# Tuning a minibinder against prefoldin subunit 6

A proline sits next to a glycine in a short loop between two strands of prefoldin subunit 6 from tapeworms (Eucestoda). It is the landmark of a site that also takes in both strands and the neighbouring helices.

The target sequence, which may be one domain of the protein: MEAIYKQLSQEVEKLQEIQGNIQKRVQAYQQLAGQLSENENVEQDLAELTEENKVYKMIGPVLVEQSLAEAKDTVKKRIKYIKDEMTRNDELIKSLEKQRDGHREQINKLQQRFQQEQTRAALKA

The starting design, a 75-residue minibinder: MTRRQRRAAERYLRAHVAWQRDPGSDALWRELLAAHAQLLREFDPDDVYAVYDPGTGEYTLYVVERKPSVGKVTI

Predicted complex (target, then binder):
């Protein structure tokens, strides 16, 4: 009785912590998805430019010309970085979901054992 | 983009264009510095791009919206 209750309490605490971590990772993933969309829009706009257009980077308060190829490469690298971060977060979410499911199953088993112990105690009386 | 972010970007672009026409003006330089400081409160300088189209004579400022990311760390 006391051992089952202690185990159940520990599993519930682990479940609550995992659920909070999942929520944090989902929020981070959603923020990255927004950043990805914005960078993809910039990439599309850059793809429509020609050599007649001048592209600038901000250096201190001043705009300084940079090549279109460099601008495209910078955005491409940023998109790659964001996608990699999204994949990493998705893998972490999936791992946390597996852990959550494991703790849910253990809680279910402990609840069944607790009910069985209560029933057995009541019948002895 | 928020209204505050759009205002900062527009102020900066206007200030830069004005300064380029008269780069010896202390007043225009001070306005450019103020507009730049306002812009940096909203955006990372690496997130800001400007494109000039000589066919239209227009500058376009591209700004990637940034929000603080939880645990964003350079790895």
């Amino acid at each position: 009785m006391e051992a089952i209750y202690k185990q159940l309490s520990q599993e519930v605490e682990k479940l609550q912590e995992i659920q909070g971590n999942i929520q944090k990772r989902v929020q981070a993933y959603q923020q990255l998805a927004g950043q990805l969309s914005e960078n993809e829009n910039v990439e599309q706009d850059l793809a429509e430019l020609t050599e007649e257009n001048k592209v600038y980077k901000m250096i201190g308060p001043v705009l300084v010309e940079q090549s279109l190829a460099e601008a495209k490469d910078t955005v491409k690298k940023r998109i790659k970085y964001i996608k990699d971060e999204m994949t990493r977060n998705d893998e972490l979410i999936k791992s946390l979901e597996k852990q959550r499911d494991g703790h849910r199953e253990q809680i279910n088993k402990l609840q069944q054992r607790f009910q069985q112990e209560q029933t057995r105690a009541a019948l002895k009386a | 983009m928020t209204r505050r972010q759009r205002r900062a970007a527009e102020r900066y672009l206007r200030a830069h264009v004005a300064w380029q026409r008269d780069p010896g003006s202390d007043a225009l330089w001070r306005e450019l510095l103020a507009a730049h400081a306002q812009l940096l409160r909203e955006f990372d300088p690496d997130d800001v791009y400007a494109v000039y189209d000589p066919g239209t004579g227009e500058y376009t400022l591209y700004v990637v919206e940034r929000k603080p990311s939880v645990g964003k760390v350079t790895i």

Every structure and outcome here comes from computational prediction, and none has been measured. Each round applies one or two swaps to the best design so far and is judged against it.

## Round 1: W29->I and Y52->T

The binder swaps W29->I and Y52->T are together predicted to be damaging. W29, in the binder's second helix, rests on target P61 and V62. Y52, in its first strand, pairs backbones with target K54 and leans on target Y56. The variant cannot be placed reliably on the target, so contacts cannot say which swap is responsible. The starting design stays.

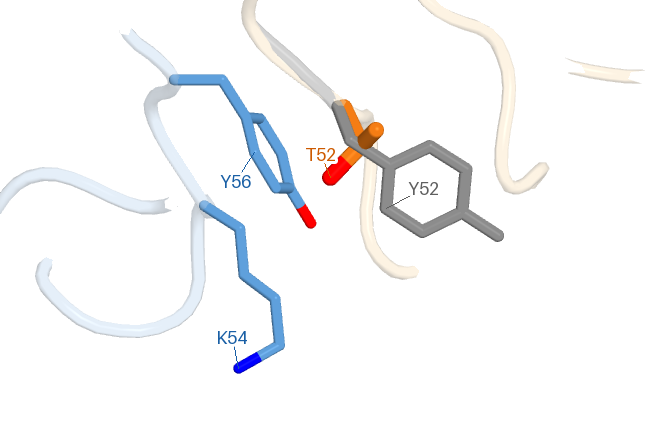
Binder swap Y52->T near target K54 and Y56, with the old side chain gray, the new one orange and target residues blue. Here and below, any dashes link polar atoms that lie close in one sampled model; the description keeps to bonds found in a majority of the models.

## Round 2: W29->Y and P68->G

Combining W29->Y with P68->G is predicted to be beneficial. The smaller Y29 only grazes target P61, while position 68, in the binder's third strand, shifts from brushing target Q31 to brushing Q35, E38 and N39. Binder Y62 gains a hydrogen bond to target D45, though binder Y52 and Y59 stop packing against target Y56.

Replacing rigid proline with flexible glycine may let the strand settle beside the target helix, but neither swap is tested alone. Both are carried forward.

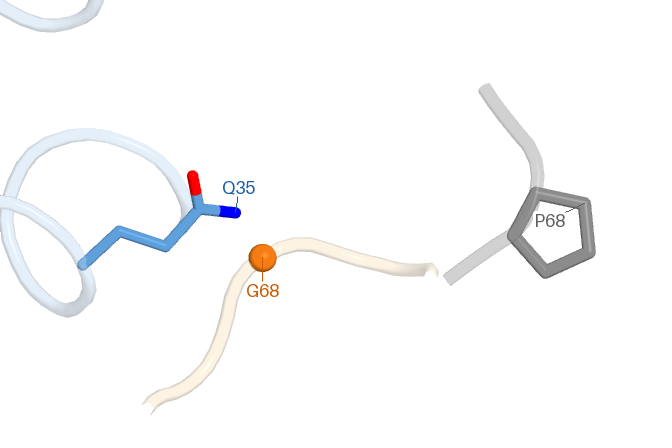
Binder swap P68->G near target Q35, with the old binder laid onto the new pose.

## Round 3: A50->V and G68->E

A50->V with G68->E is computed to be unfavorable. In the binder's first strand, V50 keeps alanine's backbone pairing with target Y56 and its packing against target Y56 and L63. E68 only skims target Q35 and E38. Binder L32 reaches target P61, but binder Y62 loses its hydrogen bond to target D45. That loss, or placing a glutamate near another acidic residue, may contribute. Neither swap is kept.

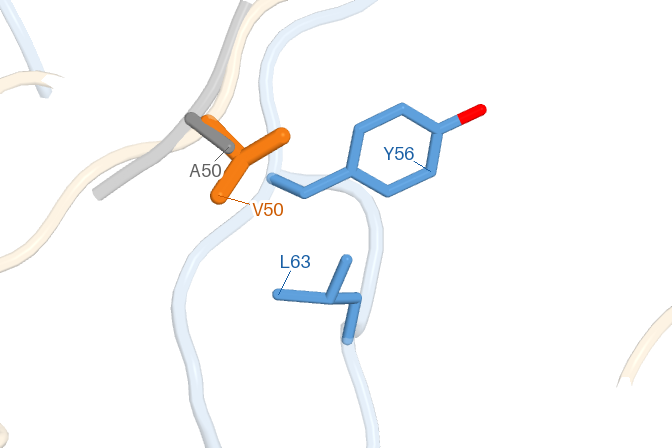
Binder swap A50->V beside target Y56 and L63.

## Round 4: Y12->F and A50->V

Pairing Y12->F with A50->V is predicted to be deleterious. In the binder's first helix, F12 still covers target M58, P61 and L63, but lacks the hydroxyl that bonds to the P61 backbone. V50 retains alanine's contacts. Binder H16 and W19 both leave target V62, and H16 also loses its bond to the target L63 backbone. A looser first helix may be the cost in this design, and the pair is dropped.

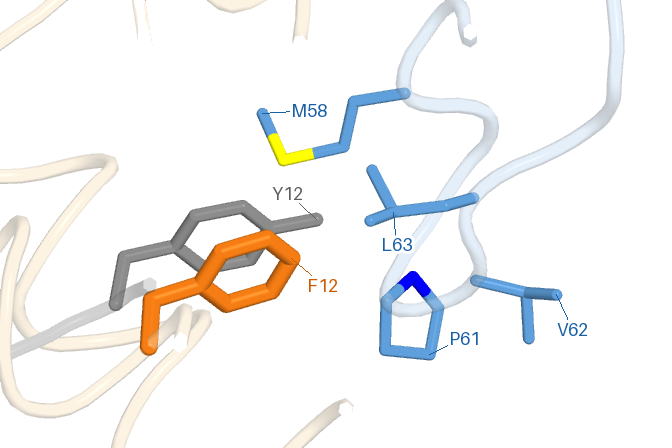
Binder swap Y12->F among target M58, P61, V62 and L63.

## Round 5: H36->Y

On its own, H36->Y is predicted to be damaging. From the binder's second helix, either ring lies against target M58, G60 and P61, but only histidine hydrogen-bonds to the G60 backbone. Binder K67 also loses its backbone bond to target Q35. Histidine probably holds a ring nitrogen at a distance that the longer tyrosine cannot match with its hydroxyl. H36 stays.

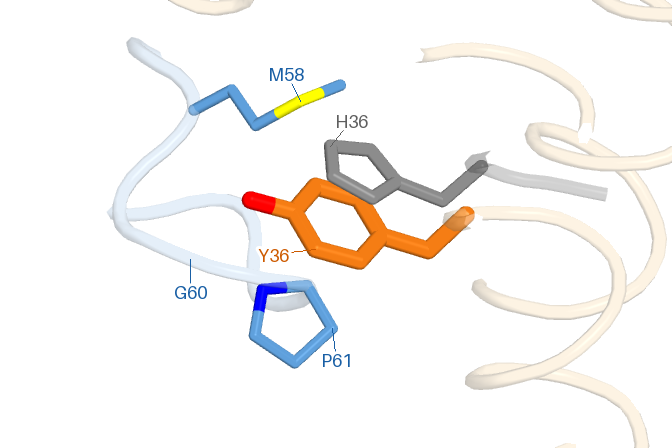
Binder swap H36->Y against target M58, G60 and P61.

## Round 6: L33->N and Y59->E

The swaps L33->N and Y59->E are computed to be strongly unfavorable. Beforehand, L33 in the binder's second helix covers target P61, and Y59 in its second strand hardly reaches target Y56. No dependable complex emerges afterward. Polar asparagine may be a poor partner for the nonpolar proline ring, though the new glutamate could also be responsible. Both are discarded.

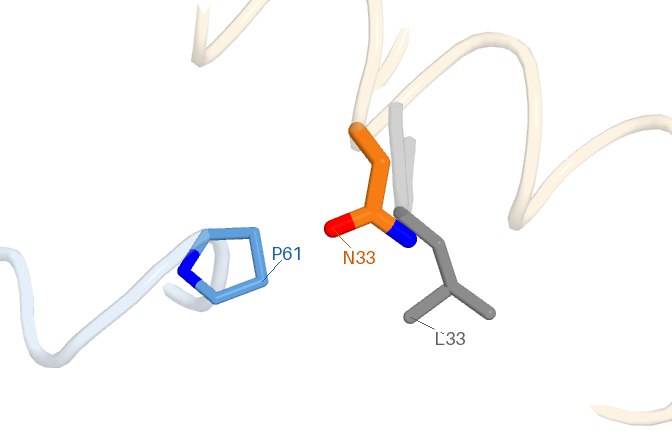
Binder swap L33->N beside target P61.

## Round 7: L32->F and A50->F

Introducing L32->F and A50->F is predicted to be severely deleterious. L32, in the binder's second helix, has only a glancing contact with target P61, whereas A50 is tucked against target Y56 and L63. The variant's placement is too uncertain to yield contacts. A phenyl ring at position 50 plausibly crowds the paired strands, but its effect cannot be separated from that of F32. Neither is kept.

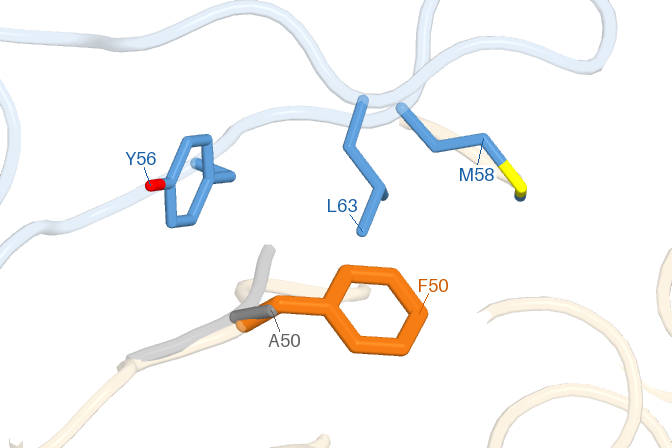
Binder swap A50->F with target Y56, M58 and L63.

## Round 8: A50->M and Y62->L

A50->M together with Y62->L is computed to be unfavorable. M50 preserves the contacts with target Y56 and L63. In the binder's second strand, Y62 packs against target V42 and hydrogen-bonds to target D45, while L62 merely brushes D45. Leucine has no hydroxyl to offer a carboxylate, which suggests a cause without ruling out the methionine. The best design so far is unchanged.

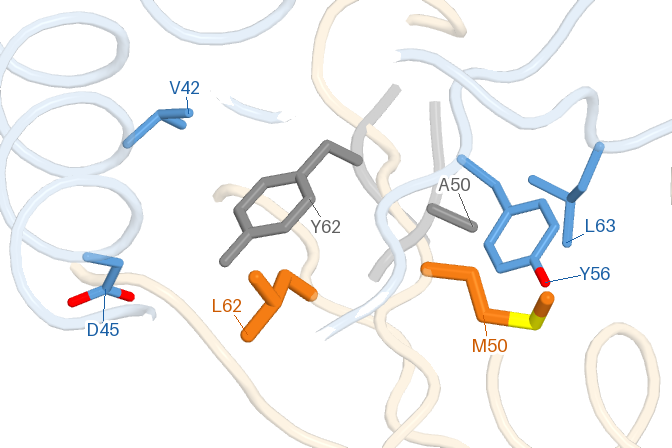
Binder swaps A50->M and Y62->L with target V42, D45, Y56 and L63.

## Round 9: D47->V

The single swap D47->V is predicted to be highly advantageous. D47, in the binder's first strand, forms a salt bridge with target R78, whereas V47 packs against target K57. Binder D46 takes over the salt bridge, and binder Y49 and Y62 gain packing against target A71 and D45, respectively.

Valine favors strand geometry and can rest on the hydrocarbon part of lysine, so it may seat the strand better while its neighbour preserves the charge pairing. V47 is carried forward.

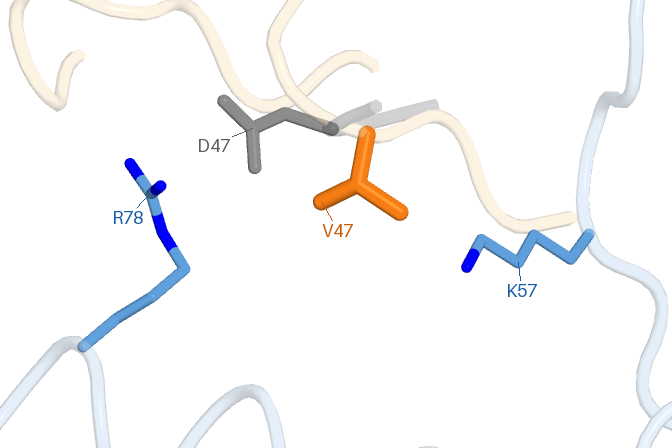
Binder swap D47->V with target K57 and R78.

## Round 10: Y49->F and G68->S

Y49->F plus G68->S is predicted to be neutral. The ring at binder position 49, in the first strand, moves from target A71 to V42 and L46. S68 keeps glycine's backbone bond to target N39, packs against target Q35 and I82, and hydrogen-bonds to target R78. Binder V47 trades target K57 for T74. The added contacts bring no net advantage, so the pair is left behind.

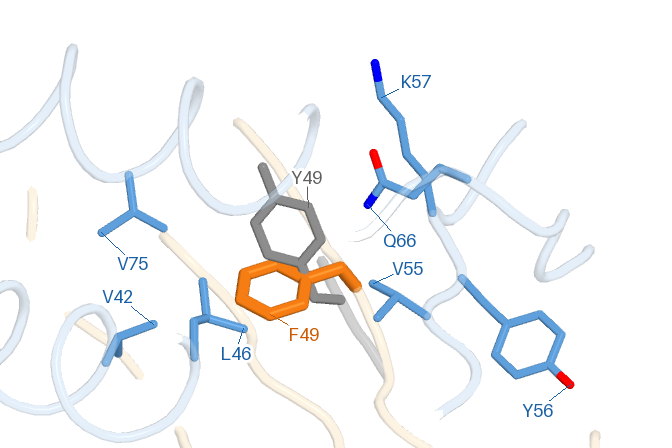
Binder swap Y49->F among target V42, L46, V55, Y56, K57, Q66 and V75.

## Round 11: K67->R

K67->R is predicted to be tolerated, leaving the design about level. Either residue in this binder loop bonds to target Q35 through its backbone, which probably explains why exchanging one positive side chain for another matters little. K67 remains.

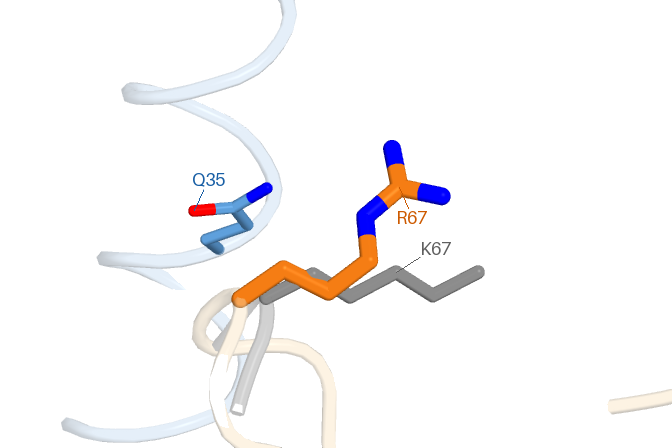
Binder swap K67->R beside target Q35.

## Round 12: V47->L and Y52->W

Together, V47->L and Y52->W are predicted to be damaging. Binder position 47 turns from target K57 to R78. W52 keeps the backbone bonds to target N53 and K54 and adds packing against K54. Target R78 loses its salt bridge with binder D46 and its contact with binder V64, and binder Y49 leaves target A71. The longer leucine may disturb the arrangement around the arginine, although tryptophan could share the blame. Both are dropped.

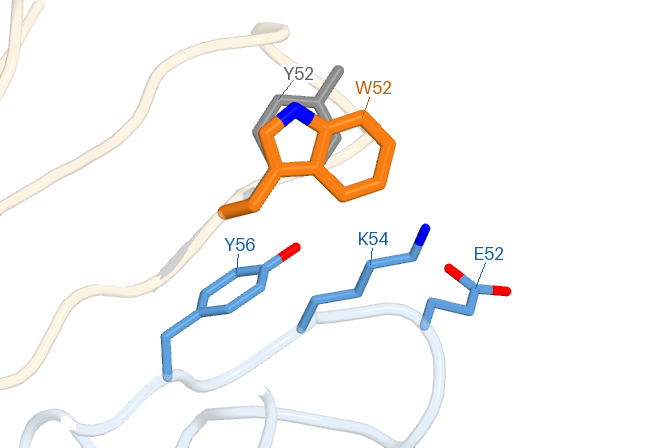
Binder swap Y52->W near target E52, K54 and Y56.

## Round 13: Y12->F and A50->V

Applied to the design that now carries V47, Y12->F and A50->V are predicted to be neutral. F12 again lacks the bond to the target P61 backbone, V50 keeps alanine's contacts, and binder H16 releases target V62 and L63. This time binder W19 stays on target V62, and binder V70 gains contact with target N39.

The contrast with round 4 shows that the cost of a swap can depend on the rest of the binder. Offering no gain, the pair is not adopted.

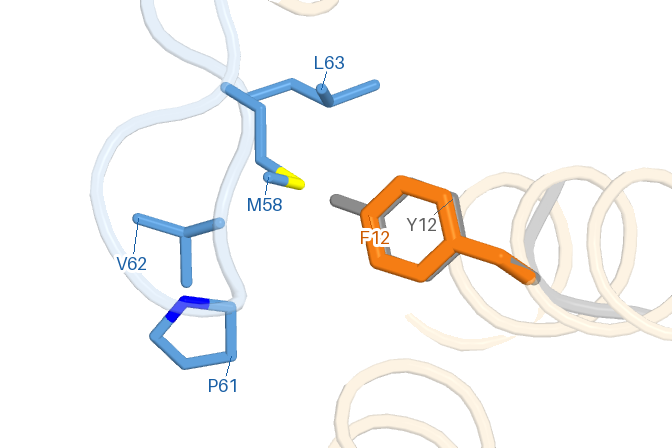
Binder swap Y12->F with target M58, P61, V62 and L63.

## Round 14: V64->L and V70->A

V64->L with V70->A is computed to be favorable. In the binder's second strand, L64 packs against target R78 as valine does. In the third, A70 retains the backbone bond and packing with target E38 but exchanges target V42 for N39. The backbones of binder G68 and S69 gain hydrogen bonds to target R78.

A smaller side chain may let the third strand lie closer, or leucine may help position the arginine. Both swaps are carried forward.

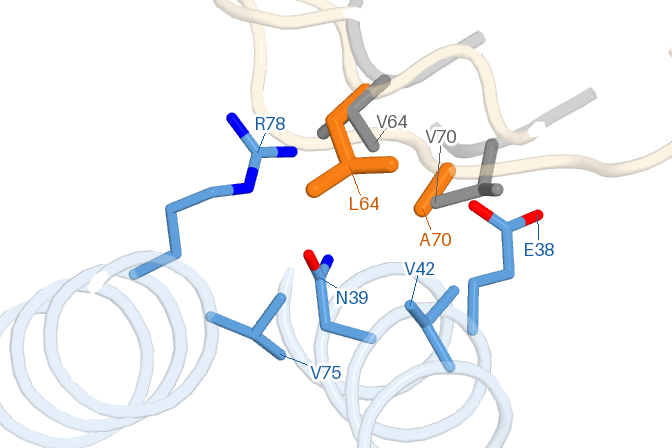
Binder swaps V70->A and V64->L with target E38, N39, V42, V75 and R78.

## Round 15: G68->L

The effect of G68->L is predicted to be neutral. Leucine adds packing against target Q35, Y81 and I82 and keeps the backbone bond to target N39, but gives up the one to target R78. Binder Y52 also loses its bond to target N53. Gains and losses appear to cancel, and G68 stays.

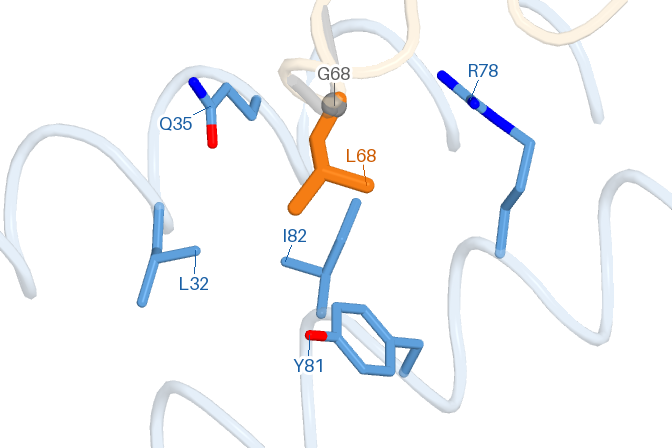
Binder swap G68->L among target L32, Q35, R78, Y81 and I82.

## Round 16: W19->Y and S69->Q

W19->Y and S69->Q are predicted to be tolerated, with no clear gain. In the binder's first helix, W19 rests on target V62, while Y19 finds no lasting partner. Q69 keeps serine's backbone bond to target R78, though binder G68 loses its own. Binder H16 leaves target V62 and L63, and a new hydrogen bond from binder Q20 to target Y56 may partly compensate. Neither swap is adopted.

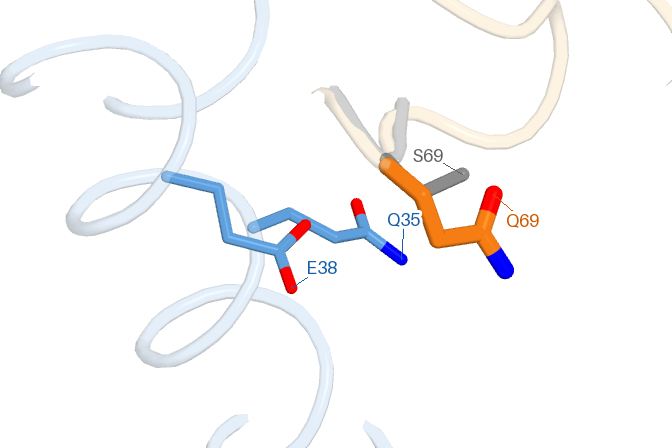
Binder swap S69->Q near target Q35 and E38.

## What the predictions favor

The best design overall comes from round 14 and carries W29->Y, D47->V, V64->L, P68->G and V70->A. It ranks far above the start, and its interface is predicted with confidence.

Its sequence: MTRRQRRAAERYLRAHVAWQRDPGSDALYRELLAAHAQLLREFDPDVVYAVYDPGTGEYTLYVLERKGSAGKVTI

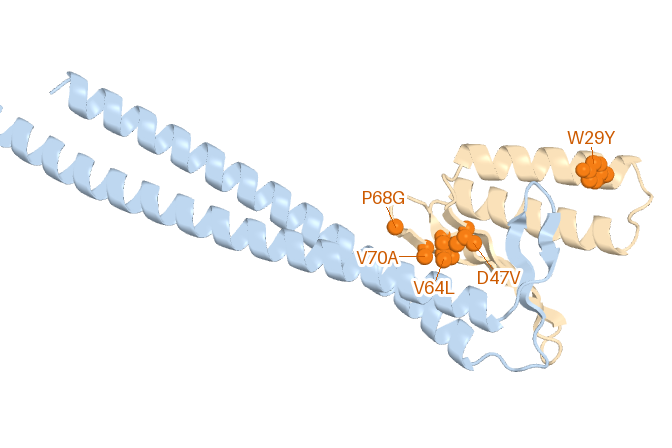
The whole final complex, with the target pale blue, the binder pale orange and side chains that differ from the start as orange spheres.

Around the target's P61 loop, the predictions favor a cover of rings and nonpolar side chains: binder Y12, H16, W19, L33, H36 and L39. The clearest preference is for histidine over tyrosine at position 36, where it bonds to the target G60 backbone. The first helix accepts some change in designs carrying V47.

Along target K54 to M58, they favor a binder strand paired backbone to backbone. Valine at binder position 47 gives the one large gain traced to a single swap, with acidic D46 beside it to meet target R78. Binder position 50 is best kept small: valine is sometimes tolerated, while methionine and phenylalanine appear only in unfavorable pairs.

Against the target helices, the favored binder offers the Y62 hydroxyl to target D45, K72 as a charge partner for the same aspartate, and nonpolar L64 to target R78. Small residues at binder positions 68 and 70 suffice, since their backbones do the hydrogen bonding.

The predictions argue against adding bulk merely to gain contacts. With less certainty, because these swaps come in pairs, they also disfavor asparagine at binder position 33, leucine at 47 or 62, glutamate at 59 or 68, and threonine or tryptophan at 52.